Designing an antibody Fv against a DUF1905 protein

The target is a DUF1905 domain-containing protein from Propionibacteriales, and the starting design is an antibody Fv that meets it with both chains. All structures and binding effects described here are predicted by computation rather than measured.

Target sequence: MEDFSFTAELWQWEAQTTSSWFFVSLPADLADDLRMEAGPPRGFGSIRVEVVIGSSVWKTSVFPSDGTFVLPVKKPVRVKEGIDPGDTVEVSVRPIDD

Starting design: VH: QVQLVESGGGLVQPGRSLRLSCAASGFTFRELHEHWVRQVPGKGLEWVSGIIVFSGTTVYADFVKGRFTIARDNAKNSLFLQMNSLRAEDTALYYCAKDIWNDETGTITLYVWGQGTTVTVSS VL: AIQMTQSPSSLSASVGDRVTITCRTSQTIGGNLNWYQQKPGKAPKLLIYDASTLQSGVPSRFSGSGYGTDFTLTISSLQPEDFATYFCQQTSDSYYAFGQGTKVEIK

Structure prediction before any mutation:
């Protein structure tokens, strides 16, 4: 499985009555490449990935949004890497079949 | 303990409309996906519709053919199913279900189910 | 739409038996298959997602296998609480169809 690397801004999504989400968005051209590398789509078109940000490596899913994918960045990673909304982060994702 | 409660079911004539609601009791969630699933008497489970909470993207089973609309009110954290042009074959117990993200662990709890609300479509 | 066929439609078994239920799809879905248990009067309960991943809190006697079009749910040693109806569901693309169900009854 091929690694896809990019830089993106961490951004915050929230609804008034729910806890905030923290995302990075994949560039649209990488989204197309990721779909080609991944196997049959998962529910709602999500793709399982291994992610690298700084020293953090973990497995999660990317989810379709606005013609690309968004990657939720969990709190332990945000804390460990010292990243907040508005920060530019270097991200690597690799599709996995787990 | 998290519970989902559906409401809005009832007895209606063919061709009429109903609006189902789904509410979570007392808790704030990071809802990822929300679903409507029905169970027709004498048959198994049928997935009806779903929505991605943060994008608003909706998906429908073919058999609803533009008659049903899934929606949510983000301010009230409420999920709805607007059911128009109802048919006898839509008679079922309707469940809502939600996929929940945990920001501390990065894991998803799939299909947290409600108890269901009954829709009966009969002359 | 992807057709989902479970086999058998029903079976009778005794406590302690190994039970195998199959689900076949009309086209490849990769590993995008879930298994559910439903007891009378209750909402379904997810057992296995992504073909083989056990949901938290589900006993280890449940296992799933398969990829593509042929999938299996196995209960290694049937317990009294396992008498229920079991459903497969494909989660590939936008047709999240369920199988027709397999009822597991006491012999």
């Amino acid at each position: 499985m091929e690694d896809f690397s990019f830089t993106a801004e961490l951004w915050q999504w929230e609804a008034q009555t729910t806890s905030s989400w923290f995302f990075v968005s994949l560039p649209a051209d990488l989204a197309d490449d990721l779909r080609m590398e991944a196997g049959p789509p998962r529910g709602f078109g999500s793709i399982r990935v291994e992610v690298v940000i700084g020293s953090s490596v973990w497995k999660t899913s990317v989810f379709p949004s606005d013609g690309t994918f968004v990657l939720p960045v969990k709190k332990p990673v945000r804390v460990k890497e010292g990243i907040d909304p508005g920060d530019t982060v270097e991200v690597s994702v690799r599709p996995i079949d787990d | 303990q998290v519970q989902l409660v559906e409401s809005g079911g009832g007895l209606v004539q063919p061709g009429r409309s109903l609006r189902l609601s789904c509410a979570a009791s007392g808790f704030t969630f990071r809802e990822l996906h929300e679903h409507w699933v029905r169970q027709v008497p004498g048959k198994g489970l049928e997935w009806v519709s779903g929505i991605i909470v943060f994008s608003g993207t909706t998906v429908y089973a073919d058999f609803v053919k533009g008659r049903f609309t899934i929606a949510r009110d983000n301010a009230k954290n409420s999920l709805f199913l607007q059911m128009n042009s109802l048919r006898a074959e839509d008679t079922a117990l309707y469940y809502c279900a939600k996929d929940i993200w945990n920001d501390e662990t990065g894991t998803i709890t799939l299909y947290v189910w409600g108890q269901g609300t009954t829709v009966t479509v009969s002359s | 739409a992807i057709q989902m066929t479970q086999s058998p439609s029903s079976l009778s078994a005794s406590v302690g038996d190994r039970v195998t239920i199959t689900c076949r799809t009309s086209q490849t879905i990769g590993g995008n298959l879930n298994w559910y248990q439903q007891k009378p009067g209750k909402a379904p309960k997810l057992l296995i997602y992504d073909a083989s991943t056990l949901q938290s809190g589900v006993p280890s006697r449940f296992s799933g296998s398969g990829y593509g079009t042929d999938f299996t749910l196995t209960i290694s040693s049937l317990q009294p609480e396992d008498f229920a109806t079991y459903f497969c569901q494909q989660t590939s693309d936008s047709y999240y169809a369920f199988g027709q169900g397999t009822k597991v009854e006491i012999k």

Numbering is sequential along each chain. Binder residues carry VH or VL; all others belong to the target.

At the start, VH F54 rests against a hydrophobic patch of W13, W21, F23, F63 and V70, with VH L32 and VH W101 sharing W21. Both chains surround the loop residue F44. VH D103 forms a salt bridge with R78, VH E104 with K75, and VL D50 with R42. Each trial mutates the best design so far, called the parent.

Trial 1. Together, VH H35Y, VH W101I and VL T91S are predicted to weaken binding greatly. The tyrosine loses the histidine's contact with F44. The isoleucine keeps W21 but trades P72 and K74 for F63, and VH D103 loses its bridge to R78. The serine preserves a backbone hydrogen bond to G43, so the VH mutations are the likelier causes.

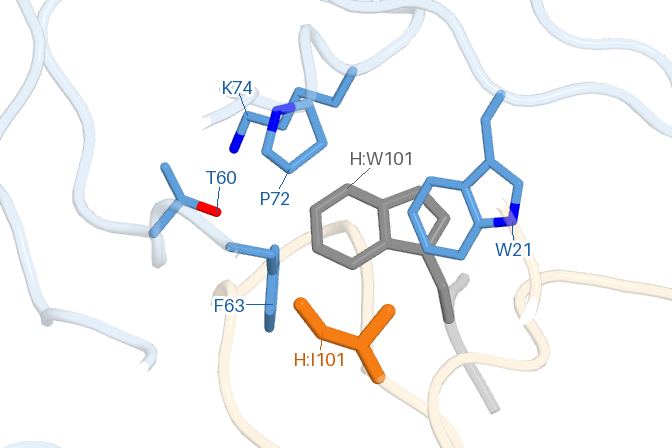
VH W101I is shown with the old side chain gray, the new one orange, and target W21, T60, F63, P72 and K74 blue. Each close-up shows one of several predicted models, with close polar atoms joined by dashes; the text goes by what most predictions agree on, which may be fewer bonds.

Trial 2. The combination of VH F29L, VH L32Y and VL I29V scores below the parent. VH Y32 retains W21 and F63, and the other two positions are peripheral. Hydrogen bonds from VL N32 and VL Y96 to the backbone of P41 and F44 disappear, suggesting an indirect cost.

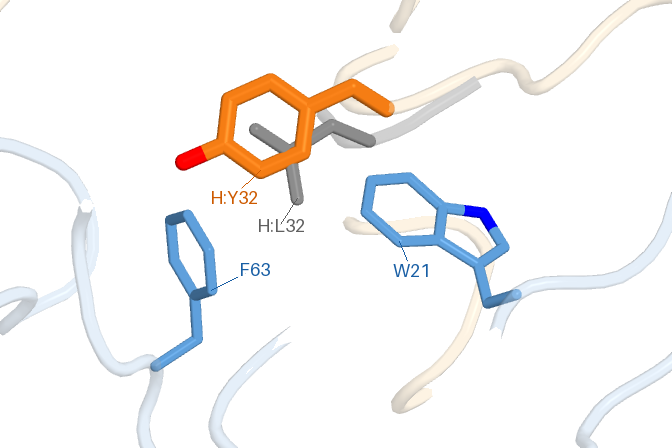
VH L32Y is shown beside target W21 and F63.

Trial 3. VH D103E is predicted to strengthen binding and is carried forward. In CDR-H3, the aspartate engaged K75 and R78; the glutamate instead forms a salt bridge with K74 and hydrogen bonds with T60 and, through its backbone, R48. The pose shifts, bringing VH F27 against T17, T18 and S19. The extra methylene may permit this arrangement while preserving the negative charge.

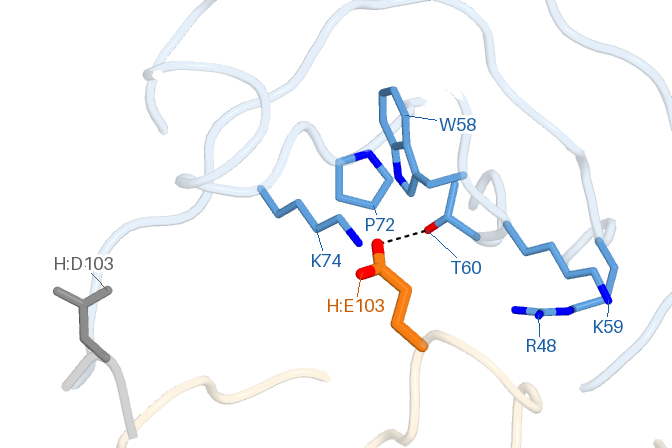
VH D103E is shown near target R48, T60 and K74, with the old binder laid onto the new pose.

Trial 4. VH E31D is predicted to destabilize the complex severely. The glutamate's backbone hydrogen-bonded to T18 and W21, whereas the aspartate only grazes Q16 and W21. Nearby VH F27 and VH T28 lose contact with T17. Charge is conserved, so altered seating of CDR-H1 is a plausible explanation.

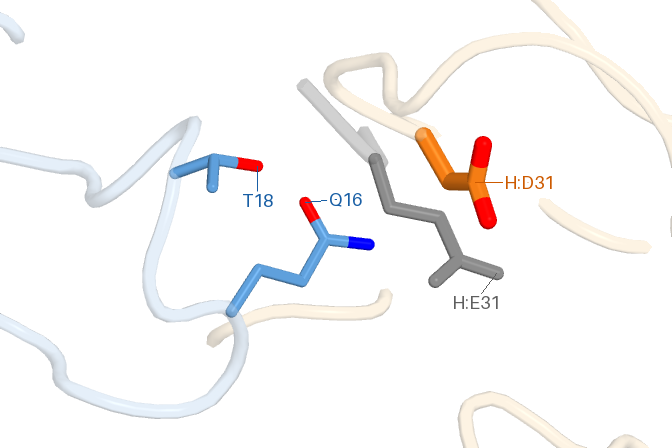
VH E31D is shown with target Q16 and T18.

Trial 5. VH G106L scores far below the parent. Leucine lies against R48 and T60, where glycine scarcely reached the target, but CDR-H1 loses contacts with T17, T18 and S19. Bulk added to CDR-H3 may displace another part of the interface.

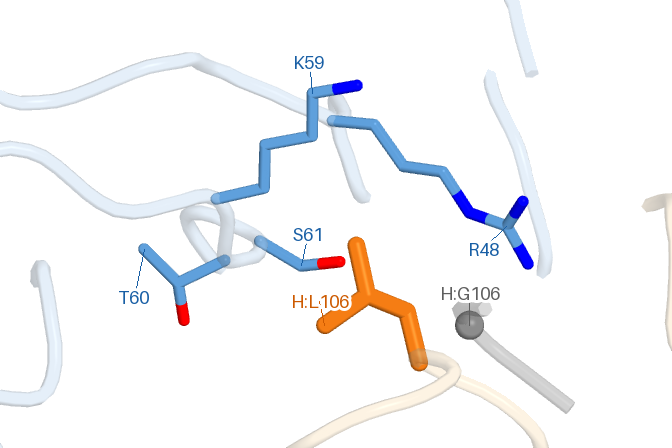
VH G106L is shown near target R48, K59, T60 and S61.

Trial 6. VL S92Y, VL S94D and VL Y95L, all in CDR-L3, are jointly predicted to stabilize the complex and enter the parent. VL Y92 hydrogen-bonds to R42 and D97, replacing a marginal contact. VL D94 exchanges a hydrogen bond to the F44 backbone for packing against that residue, and VL L95 meets G43 and F44, where tyrosine had no lasting contact. The pose shifts again: VH F27 leaves its partners and VH E103 bonds to the K75 backbone. Better coverage of the F44 loop may explain the gain, though no single mutation can be credited.

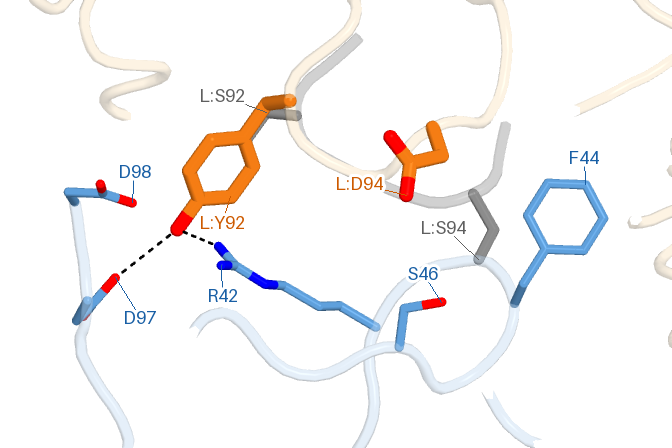
VL S94D and VL S92Y are shown near target R42, F44 and D97, with the old binder laid onto the new pose.

Trial 7. Combining VH I52F, VH W101F and VH G106W is predicted to be very harmful. VH F52 keeps F44 and F63, but VH F101 gives up P72 and K74, while VH W106 presses against R48, T60 and S61. The binder moves, and VH F54 loses W21 and F63. The new contacts apparently cannot repay this disruption.

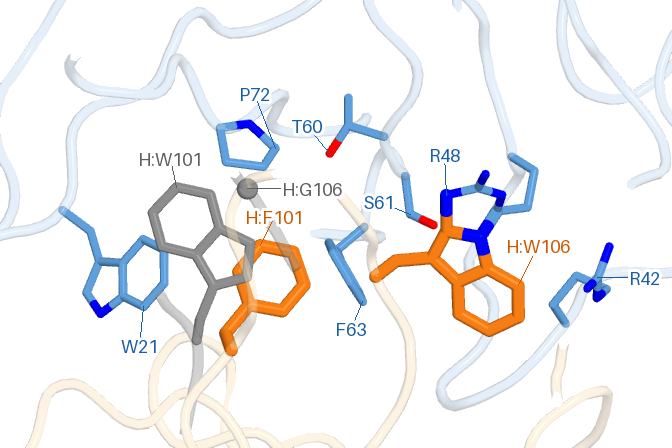
VH W101F and VH G106W are shown among target W21, R48, T60, S61, F63 and P72.

Trial 8. With VH L32R, VH F54G and VL L95Y, binding is predicted to weaken sharply. Glycine abandons the whole hydrophobic patch, arginine keeps W21 but loses F63, and the restored tyrosine loses F44. In the shifted pose VH F29 reaches W13 and F23. Removing the VH F54 ring is probably costly, although this trial does not isolate it.

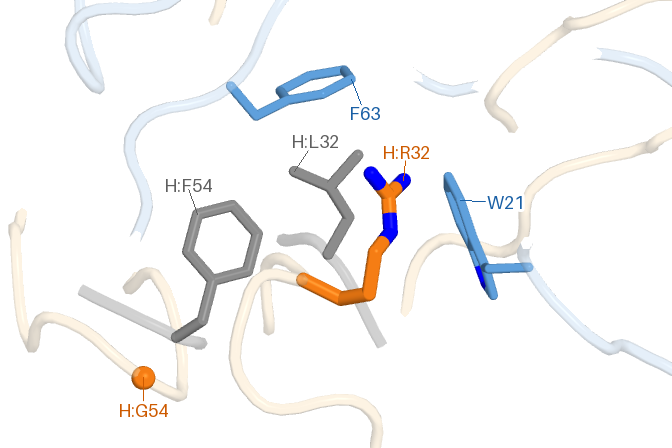
VH F54G and VH L32R are shown beside target W21 and F63, with the old binder laid onto the new pose.

Trial 9. The set VH V59G, VH G106A and VL Y92K scores below the parent. Glycine gives up the valine's packing against F44, and alanine adds contact with T60. Lysine lies beside D97 and D98 without the tyrosine's hydrogen bonds. VH W101 also loses P72 and K74, leaving several possible causes.

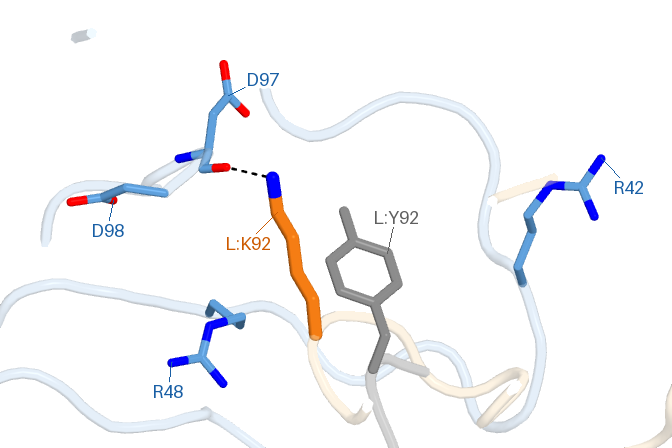
VL Y92K is shown with target R42, R48, D97 and D98.

Trial 10. VH R30G is predicted to destabilize the complex. Arginine hydrogen-bonded to S19 and S20 and leaned on W21; glycine merely brushes this region. The pose changes and VH E103 loses K75, suggesting that this CDR-H1 side chain helps position the binder.

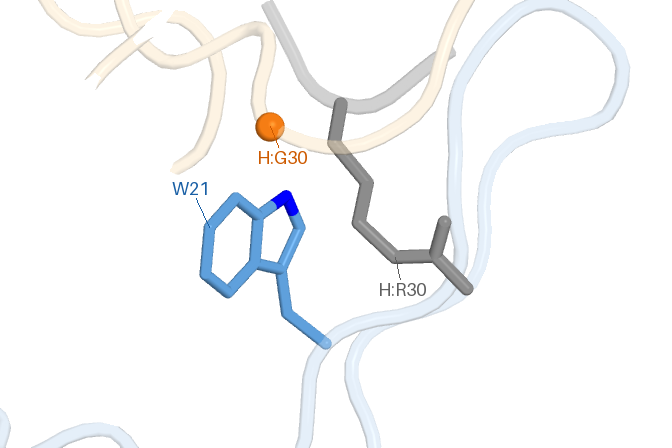
VH R30G is shown beside target W21, with the old binder laid onto the new pose.

Trial 11. A design carrying VH I51L, VH V59T and VH E104T scores far below the parent. VH L51 remains peripheral, VH T59 puts a polar group near F44, and VH T104 loses the salt bridge to K75. Both the missing charge and a less hydrophobic setting for F44 could contribute.

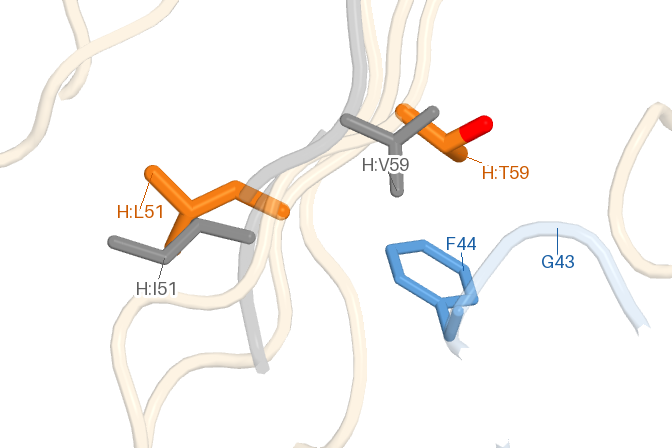
VH V59T and VH I51L are shown near target G43 and F44.

Trial 12. VL T53S is predicted to be harmless, scoring about level with the parent, which is retained. Neither side chain at this CDR-L2 position makes sustained contact with the target.

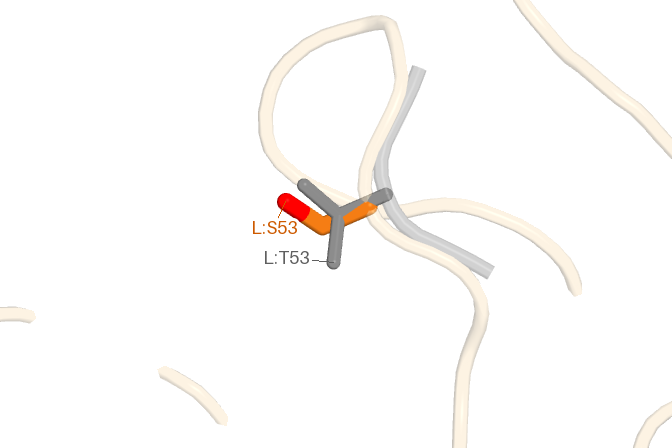
VL T53S is shown with no target residue close enough to draw.

Trial 13. VH F54H is predicted to weaken binding greatly. Histidine keeps W13 and F23 but loses W21, F63 and V70. This single mutation isolates the CDR-H2 position and suggests that a smaller, more polar ring is a poor match for the hydrophobic patch.

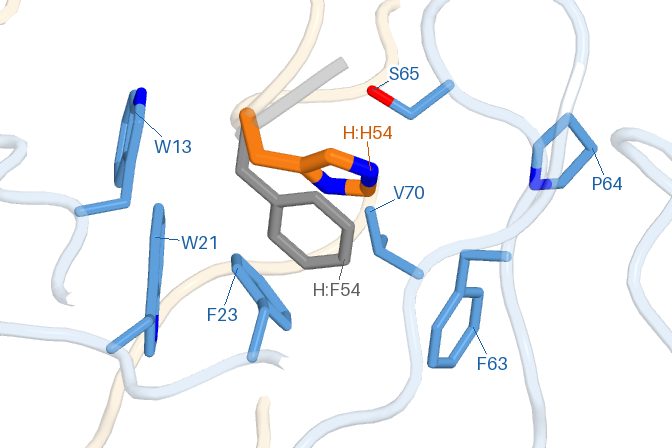
VH F54H is shown among target W13, W21, F23, F63 and V70.

Trial 14. VL D94Q is predicted to be harmful. Glutamine keeps F44 and adds G43, but VL L95 loses both, and the hydrogen bond from VL Y92 to R42 passes to the binder's backbone. The aspartate made no salt bridge to the target, so its value may lie in arranging its neighbors.

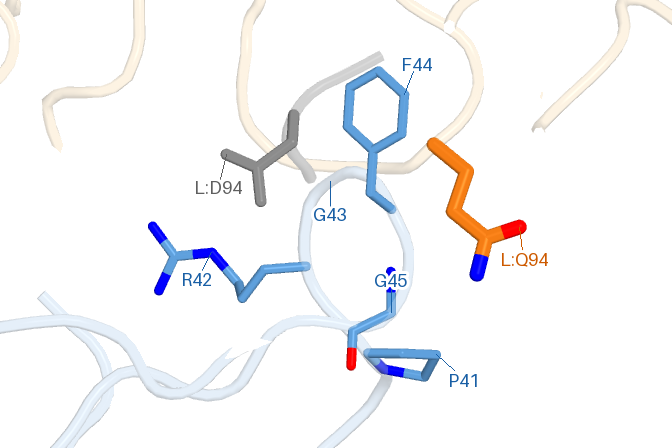
VL D94Q is shown near target R42, G43 and F44, with the old binder laid onto the new pose.

Trial 15. VH F29Y, VH L32F and VH F54L together are predicted to destabilize the complex markedly. VH Y29 loosens contact with S19, VH F32 adds F23, and VH L54 loses W21 and F63. Hydrophobicity alone may not replace the phenylalanine's broad ring, though the accompanying mutations leave this uncertain.

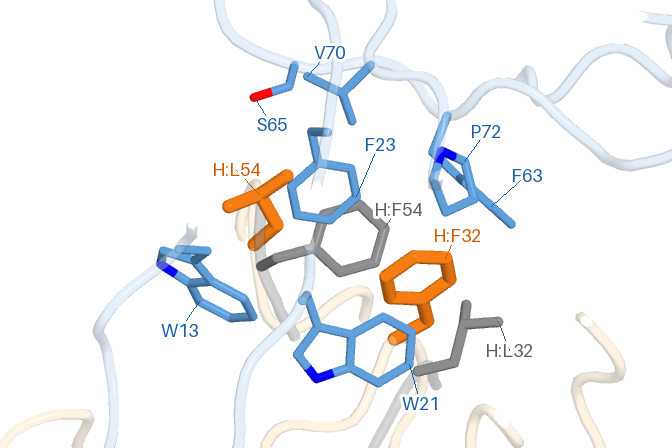
VH F54L and VH L32F are shown among target W13, W21, F23, F63 and V70.

The best design overall comes from trial 6. It carries VH D103E, VL S92Y, VL S94D and VL Y95L, scores above the start, and has a confidently predicted interface.

Final design: VH: QVQLVESGGGLVQPGRSLRLSCAASGFTFRELHEHWVRQVPGKGLEWVSGIIVFSGTTVYADFVKGRFTIARDNAKNSLFLQMNSLRAEDTALYYCAKDIWNEETGTITLYVWGQGTTVTVSS VL: AIQMTQSPSSLSASVGDRVTITCRTSQTIGGNLNWYQQKPGKAPKLLIYDASTLQSGVPSRFSGSGYGTDFTLTISSLQPEDFATYFCQQTYDDLYAFGQGTKVEIK

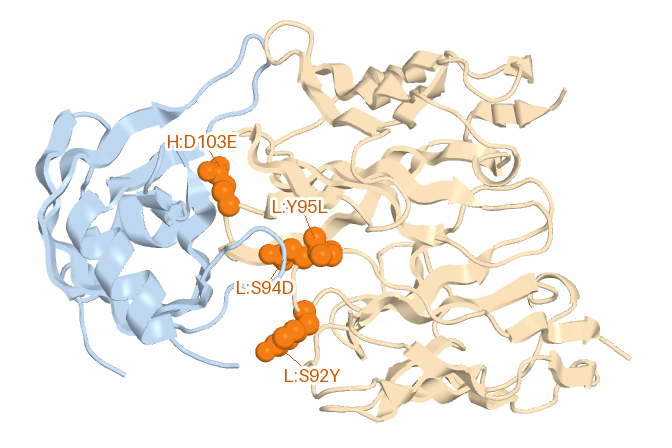
The final complex is shown with the target pale blue, the binder pale orange, and side chains that differ from the start as orange spheres.

For this target, the predictions favor phenylalanine at VH 54 across the W13, W21, F23, F63 and V70 patch, supported by arginine at VH 30 and glutamate at VH 31. They prefer glutamate at VH 103, facing the basic region around K75. Evidence from combined mutations also supports leucine at VH 32, tryptophan at VH 101, an acidic VH 104 and valine at VH 59. Against the loop from R42 to F44, they favor tyrosine, aspartate and leucine together at VL 92, 94 and 95. They disfavor shrinking the aromatic anchors, enlarging VH G106, and adding local contacts at the expense of neighboring ones.